Substitutions in a nanobody designed against a cell division inhibitor protein

Target, the cell division inhibitor protein from Enterobacteriaceae: MKHQHYGTMEVIRQCAVPGTMVKYNDRIYKATANTRGKLTLTNIRENITIRDLVIEIYLDGKGEPLTN

Starting nanobody (VHH), numbered sequentially along the chain: EVQLVESGGGLVQPGGSLRLSCAASGRISDIALLAWYRQAPGKGRELVAGIIRDNPEFYADSVKGRFTISRDNAKNTLYLQMNSLRPEDTAVYYCVAGRRAGRYVYISPGRKSAYWGQGTLVTVSS

This is the structural model for those sequences.
């Protein structure tokens, strides 16, 4: 399996939009909801909710936030 | 470029109070977030409190009710009023200025994402 690694950056959780690709516990998630101080993250394995004030997001090949 | 200079750190007894200041200078028009981080000896950095333009202030759960963040726009100065201090609040406190790009507010150290001050030491000890 090949990974294109374009890096990550830390951003404030409350500003994350649905579709933001998030690195959490060394796994890749997609943000699906961000309400009432909680960010919902999903992947093929699980659906979790986090309250972390700062999150690590993936960047695309132009250095912009990666969204799906 | 933005420069941030923290002050107000020192030695204080448990239960005491301190007020930290952060003077901001330079091109601050692009700054969307002003925040305080802290790093205790041997530990990772922790976001303590922040103000995002047009949003309520926010706090880490560990400091809610004890710390108050505020700003003076005329002086471009950010404050952190720390009350009821505990030994676990001992840390170097950093002022952070985060930029907005699109819908995101960036906090990472580095010239292209966020600006960080040099830090001010707070020691809470008997």
């Amino acid at each position: 399996m090949k990974h294109q690694h374009y890096g990550t950056m830390e951003v404030i959780r409350q500003c994350a939009v649905p579709g933001t690709m998030v690195k959490y516990n060394d796994r890749i998630y997609k943000a699906t909801a961000n309400t009432r101080g909680k960010l919902t993250l999903t992947n093929i394995r699980e659906n979790i909710t986090i309250r972390d004030l700062v999150i690590e997001i993936y960047l695309d090949g132009k250095g912009e936030p990666l969204t799906n | 470029e933005v420069q941030l200079v923290e002050s107000g750190g020192g030695l204080v007894q448990p239960g005491g109070s301190l007020r930290l200041s952060c003077a901001a200078s330079g091109r601050i028009s692009d700054i969307a977030l002003l925040a305080w981080y802290r790093q205790a000896p041997g530990k990772g950095r922790e976001l303590v409190a922040g103000i995002i333009r047009d949003n309520p202030e926010f706090y880490a759960d560990s400091v809610k009710g004890r710390f108050t963040i505020s700003r003076d726009n005329a002086k471009n100065t950010l404050y952190l009023q720390m009350n009821s201090l505990r030994p676990e609040d001992t840390a170097v406190y950093y002022c952070v200025a985060g930029r907005r790009a699109g819908r995101y507010v960036y906090i990472s150290p580095g010239r292209k994402s966020a600006y960080w001050g040099q830090g001010t030491l707070v020691t809470v000890s008997s």

All structures and binding effects were computed rather than measured, and may be inaccurate.

Design 1. Applied to the starting binder, the first reference, Phe58Tyr/Ser108Thr was predicted to be detrimental to binding. In CDR2, Tyr58 lay against target Leu53 as phenylalanine had. In CDR3, Thr108 kept the hydrogen bond to the backbone of target Glu10 and added contact with target Met9. Other contacts appeared, but binder Ile107 lost its packing against target Val11 and Ile12, which may have outweighed them.

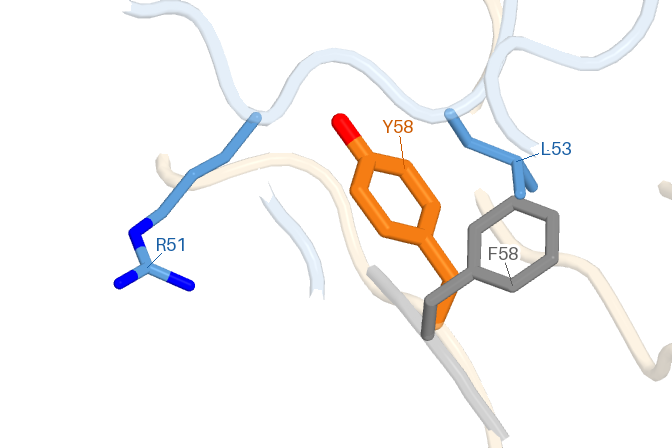
Phe58Tyr near target Arg51 and Leu53, with the old binder overlaid on the new pose (old side chain gray, new orange, target residues blue). The close-ups each come from a single predicted structure, whose polar contacts are dashed; only those that persist from model to model count as bonds in the text.

Design 2. Phe58Leu/Tyr104Ala likely disfavored complex formation, according to the prediction. In the reference, binder Tyr104 sat among target Val11, Ala16, Thr20, Ile57 and Pro65 and hydrogen-bonded to Thr20. Alanine could neither fill this largely nonpolar pocket nor supply that bond. The variant could not be placed reliably, however, and the change beside target Leu53 may also have contributed.

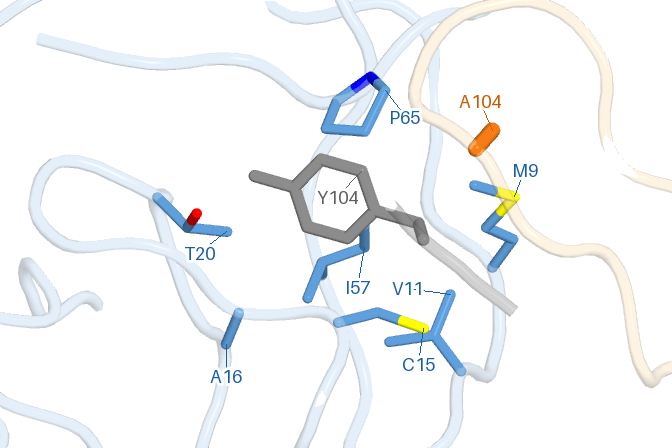
Tyr104Ala among target Val11, Ala16, Thr20, Ile57 and Pro65.

Design 3. As a result of Phe58Ile/Tyr104Thr, much predicted affinity was lost. No dependable binding geometry emerged. Both aromatic rings gave way to smaller, β-branched side chains, and although threonine retains a hydroxyl, it is probably too short to reach target Thr20 as tyrosine did.

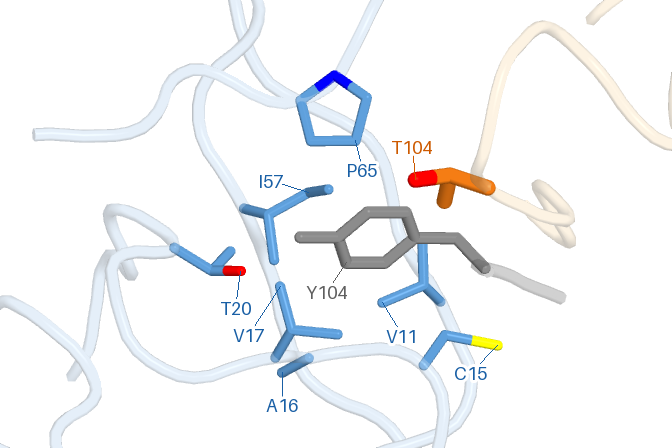
Tyr104Thr with target Val11, Cys15, Thr20, Ile57 and Pro65.

Design 4. Tyr106Phe/Ile107Arg was predicted to be detrimental to binding, leaving the starting binder as the reference. Binder Tyr106 had contacted target Met9 and Val11, while Ile107 paired its backbone with target Glu10 and packed against that residue, Val11, Ile12 and Val54. The variant's placement was uncertain, but a long, charged arginine would plausibly suit this mostly hydrophobic patch poorly, despite the nearby glutamate.

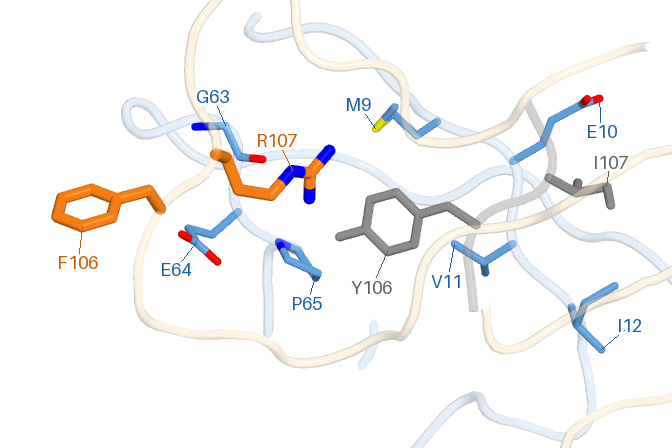
Tyr106Phe/Ile107Arg overlaid on the earlier pose, with target Met9, Glu10, Val11 and Ile12.

Design 5. Arg99Gly/Tyr106Val was predicted to favor complex formation strongly, and the variant became the reference. Binder position 99 had no stable target contact before or after. Val106 kept tyrosine's contact with target Met9 but not Val11. Elsewhere, binder Ala101 reached target Pro65, and Ser108 gained a main-chain hydrogen bond with target Glu10. The smaller residues may have let CDR3 settle against the target strand, although their contributions were not separated.

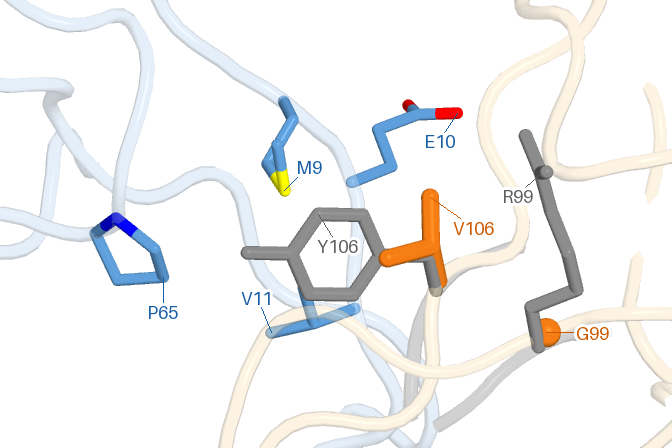
Arg99Gly/Tyr106Val with target Met9, Glu10, Val11 and Pro65.

Design 6. With Phe58Tyr/Arg103Val/Ser108Asn/Pro109Arg, computed affinity fell sharply. In the reference, binder Phe58 contacted target Ile12 and Leu53, Arg103 lay on target Val17, and Ser108 bonded to target Glu10, which Pro109 only grazed. Replacing the compact serine and rigid proline may have disturbed the loop beside the target strand, but without a reliable model of the complex the cause remained unassigned.

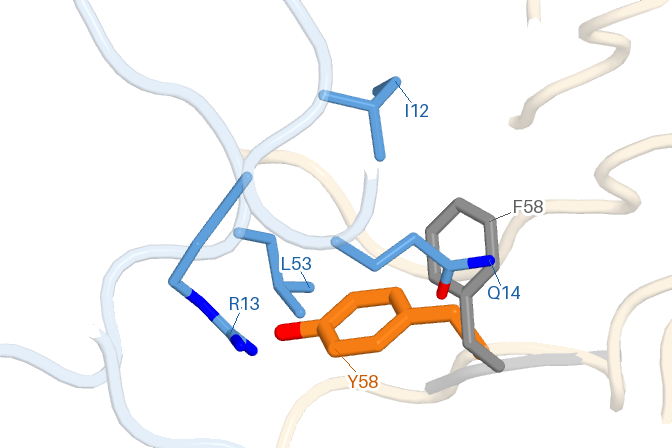
Phe58Tyr overlaid on the earlier pose, with target Ile12, Arg13, Gln14 and Leu53.

Design 7. Applied to the reference, Val106Phe/Ile107Tyr/Ser108Asn/Arg111Trp was predicted to be highly detrimental to binding. Binder residues 106 to 108 had run along target Met9 and Glu10, with Ile107 also reaching target Val54, while Arg111 brushed target Thr8, Met9 and Leu59. The variant had no well-defined binding mode. Its bulky aromatic groups may have prevented the close approach that backbone pairing requires.

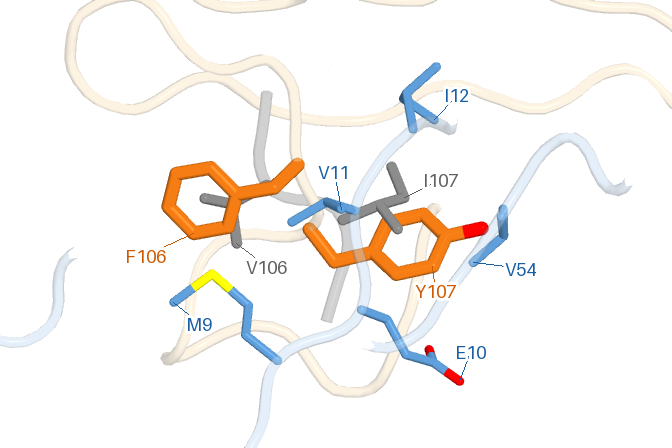
Val106Phe/Ile107Tyr beside target Met9, Glu10, Val11, Ile12 and Val54.

Design 8. Ala101Ile/Val106Leu was expected to disfavor complex formation strongly. Binder residue 101 still contacted target Pro65, and residue 106 still contacted target Met9, so the contacts did not explain the decline. Both side chains grew, showing that extra hydrophobic bulk did not in itself improve the prediction.

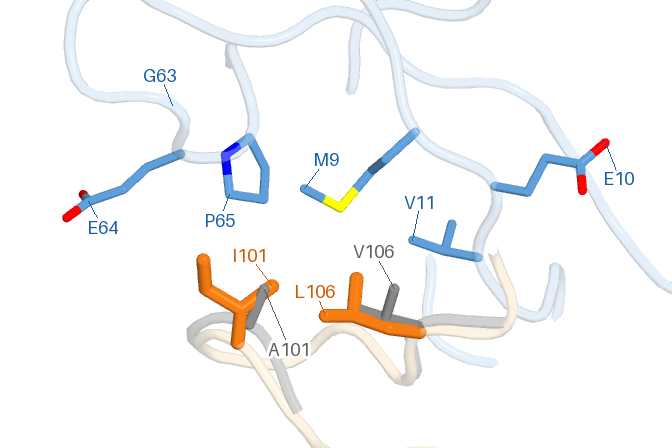
Ala101Ile/Val106Leu with target Met9, Val11, Glu64 and Pro65.

Design 9. As a result of Asn55Gly/Val105Ile, predicted affinity was neither appreciably gained nor lost, and the reference was retained. Gly55 in CDR2 gave up a marginal contact with target Gln14. Binder Ile105 behaved like valine, pairing its backbone with target Ile12 and packing against Ile12 and Cys15. The main-chain bond between binder Ser108 and target Glu10 disappeared without evident net cost.

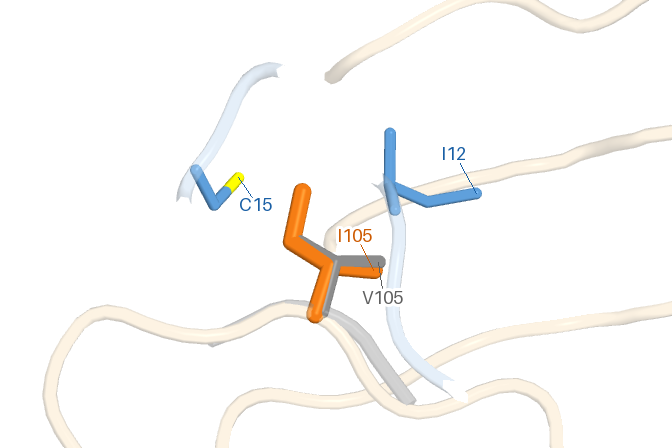
Val105Ile beside target Ile12 and Cys15.

Design 10. Leu33Phe/Arg103Asp/Val106Tyr/Arg111Phe was predicted to be very harmful to binding. The binder shifted on the target. Phe33 in CDR1 preserved contact with target Ile12, and Phe111 packed against target Met9, but Asp103 and Tyr106 no longer engaged target Val17 and Met9, respectively. Also lost were the packing of binder Ala101 on target Pro65, that of Tyr104 on target Thr20, and the Ser108 main-chain bond. Aspartate lacks arginine's long aliphatic stem and may suit a valine neighbor poorly, though any of the substitutions could have driven the shift.

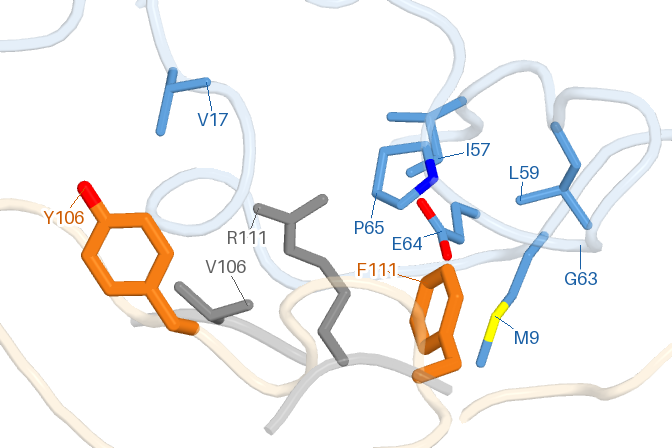
Val106Tyr/Arg111Phe with target Met9, Val17, Leu59 and Pro65, the old binder overlaid on the new pose.

Design 11. In the model, Ala101Val/Arg103Gln/Tyr104Phe/Arg111Gln likely disfavored complex formation. Binder Val101 and Gln103 maintained the contacts with target Pro65 and Val17, whereas Gln111 lost arginine's glancing contacts. Phe104 stayed in the pocket but lacked the hydrogen bond to target Thr20 and the contact with Ala16, and binder Ser108 lost its main-chain bond. This suggested a role for the tyrosine hydroxyl without isolating it.

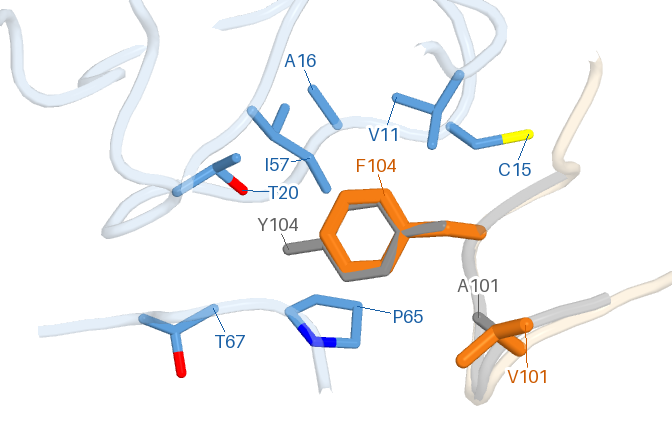
Ala101Val/Tyr104Phe with target Val11, Ala16, Thr20, Ile57 and Pro65.

Design 12. Through Arg103Pro/Val105Ile, predicted affinity was gained, and both substitutions entered the reference. Binder Pro103 lay against target Val17 as arginine had, and Ile105 preserved the interactions with target Ile12 and Cys15. Binder Ala101 loosened from target Pro65 and Ser108 lost its main-chain bond, so the contacts offered no clear explanation. Since Val105Ile had been part of the neutral design 9, stiffening of the loop by proline was a plausible but unproven cause.

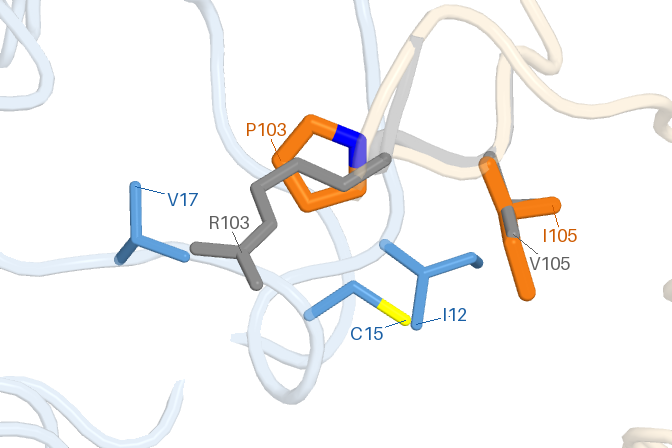
Arg103Pro/Val105Ile beside target Ile12, Cys15 and Val17.

Design 13. Applied to the new reference, Tyr104Pro/Ile107Arg/Ser108Met/Arg111Asn was predicted to be severely detrimental to binding. No trustworthy placement was obtained. The substitutions removed the ring from the pocket at target Thr20, introduced charge at the position facing target Val11, Ile12 and Val54, and replaced the side chains bonded to the backbone of target Glu10 and Thr8. Several anchors were probably lost together.

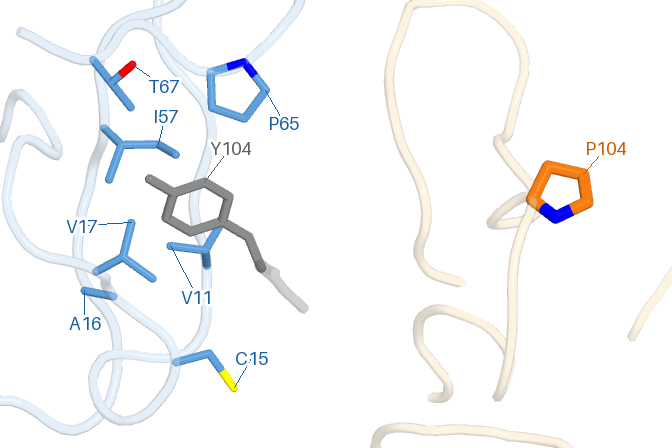
Tyr104Pro overlaid on the earlier pose, with target Val11, Ala16, Ile57 and Pro65.

Design 14. Gly98Ala/Ala101Leu/Ile107Val/Ser113Tyr was computed to favor complex formation, and all four substitutions were carried forward. Binder Leu101 packed against target Met9 and Pro65, which alanine had scarcely reached. Val107 retained isoleucine's backbone bond and packing partners. Residues 98 and 113 made no persistent target contact before or after, and binder Arg111 lost its bond to the backbone of target Thr8. Better nonpolar coverage by leucine was the most visible explanation, although it was not tested alone.

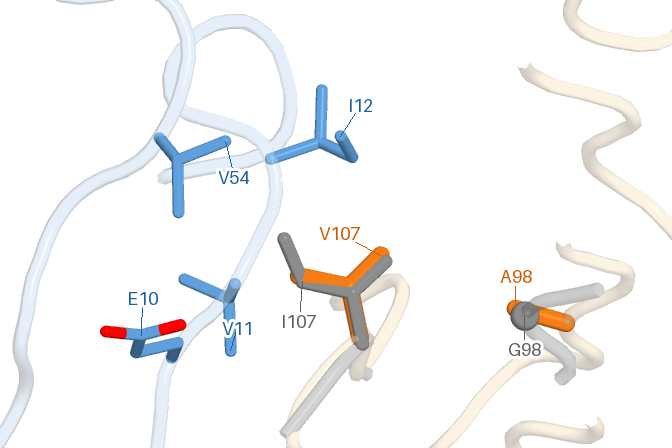
Gly98Ala/Ile107Val with target Glu10, Val11, Ile12 and Val54.

Design 15. As a result of Val107Gln/Ser108Gly, modelled affinity dropped steeply. The arrangement of the complex was uncertain. Glutamine put a polar amide where binder Val107 had met target Val11, Ile12 and Val54, while glycine removed the hydroxyl bonded to target Glu10 and added flexibility. Either could have weakened pairing with the target strand.

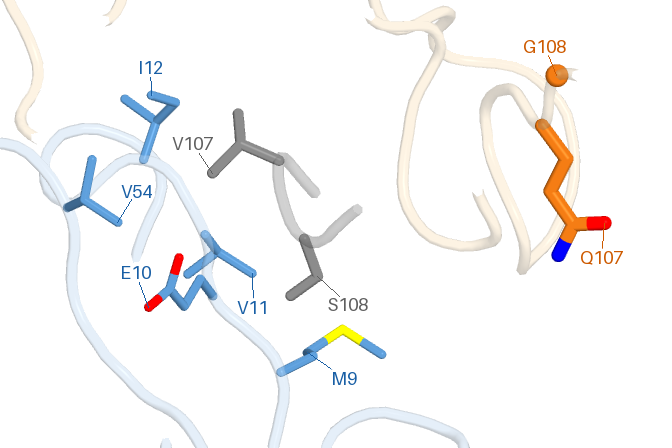
Val107Gln/Ser108Gly overlaid on the earlier pose, with target Glu10, Val11, Ile12 and Val54.

Design 16. Leu101Phe/Ser108Ala was predicted to be detrimental to binding. Binder Phe101 kept the contacts with target Met9 and Pro65 and extended to Glu64. Ala108, lacking a hydroxyl, lost the hydrogen bond to the backbone of target Glu10 and only skimmed that residue. The missing bond may have outweighed the wider contact, or the ring may have fitted less well than leucine.

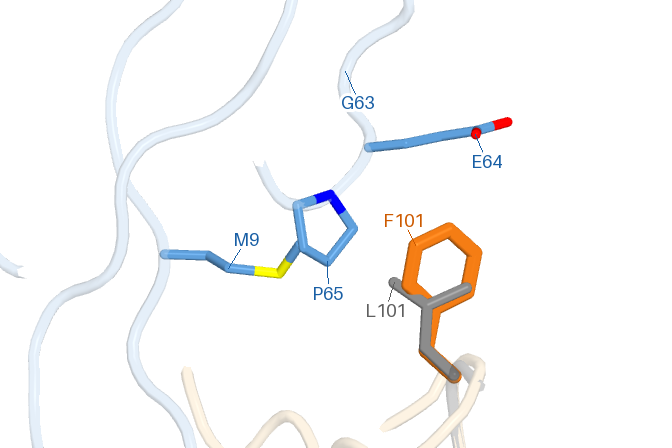
Leu101Phe beside target Met9, Gly63, Glu64 and Pro65.

Design 17. Tyr59Leu/Arg100Val/Ile105Met/Val107Tyr was expected to disfavor complex formation greatly. Binder Tyr59 and Arg100 had made only slight contact with target Leu53 and Cys15, whereas Ile105 and Val107 formed the backbone bonds to target Ile12 and Glu10. The variant could not be positioned with confidence. Exchanging compact, strand-favoring residues for flexible methionine and bulky tyrosine may have disrupted that pairing.

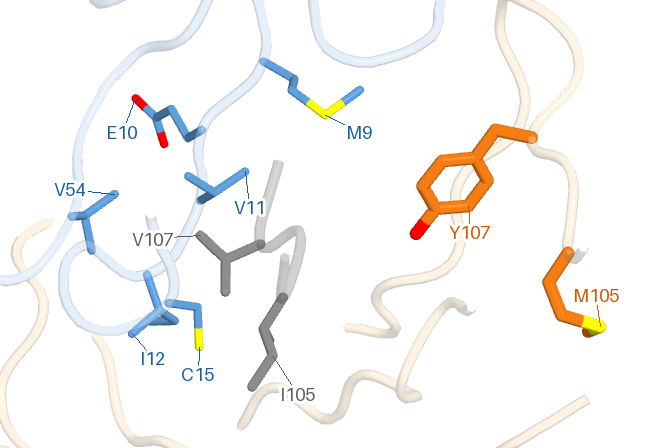
Ile105Met/Val107Tyr overlaid on the earlier pose, with target Glu10, Ile12, Cys15 and Val54.

Design 18. With Tyr104Val/Val106Asn, a large loss of affinity was predicted. Binder Val104 contacted target Val11 and Pro65 but no longer reached Ala16, Thr20 or Ile57, and the hydrogen bond was gone. Asn106 remained against target Met9. Binder Val107 lost target Val11 and Val54, while Arg111 gained a bond to the backbone of target Thr8 and packing on Met9. These gains apparently could not offset an underfilled pocket, although the polar Asn106 may have shared responsibility.

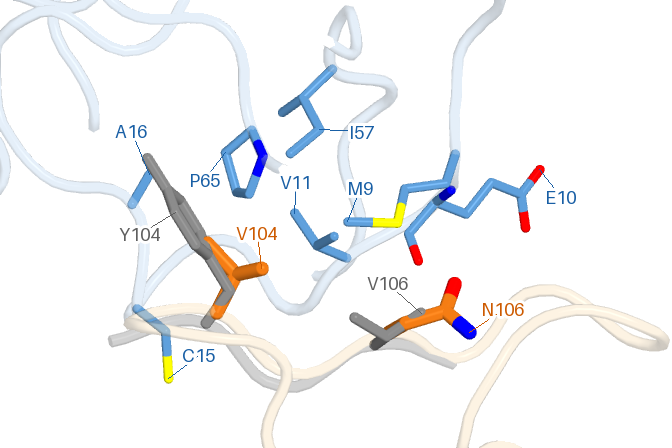
Tyr104Val/Val106Asn with target Met9, Val11, Ala16, Ile57 and Pro65.

The best binder overall was design 14, which had a confidently modelled interface and was predicted to bind far better than the starting nanobody. It carried Gly98Ala/Arg99Gly/Ala101Leu/Arg103Pro/Val105Ile/Tyr106Val/Ile107Val/Ser113Tyr, all in CDR3.

Its sequence was: EVQLVESGGGLVQPGGSLRLSCAASGRISDIALLAWYRQAPGKGRELVAGIIRDNPEFYADSVKGRFTISRDNAKNTLYLQMNSLRPEDTAVYYCVAAGRLGPYIVVSPGRKYAYWGQGTLVTVSS

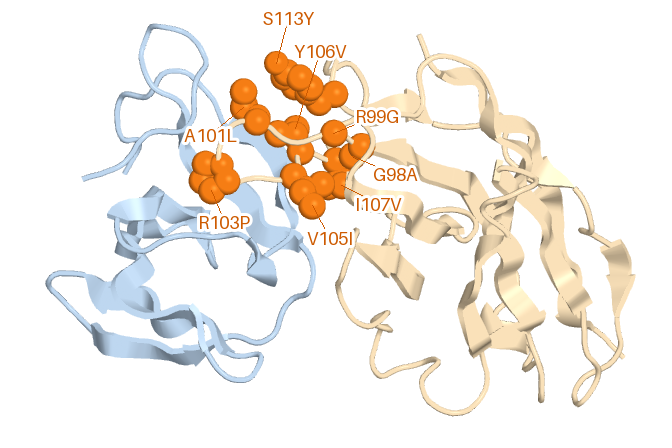
The whole final complex, with the target pale blue, the binder pale orange and side chains that differ from the start as orange spheres.

Overall, the predictions favored a CDR3 that paired with the target strand at Glu10 and Ile12 through compact, β-branched hydrophobic residues: isoleucine or valine at binder positions 105 and 107, with valine between them against target Met9. They also favored binder Tyr104, filling the pocket and bonding to target Thr20, and Ser108, bonding to the backbone of target Glu10. Around this core, the best design placed Leu101 over target Met9 and Pro65, and Pro103 on target Val17. Binder Leu33, Leu47, Ile52 and Phe58 added nonpolar side chains against target Ile12, Val54, Gln14 and Leu53, respectively.

The predictions disfavored designs that replaced binder Tyr104, Ser108 or Phe58, put charged, polar or aromatic residues at 107, or exchanged Val106 for a larger or polar residue. Because every design combined substitutions, these preferences were inferred from recurring patterns rather than established for single positions.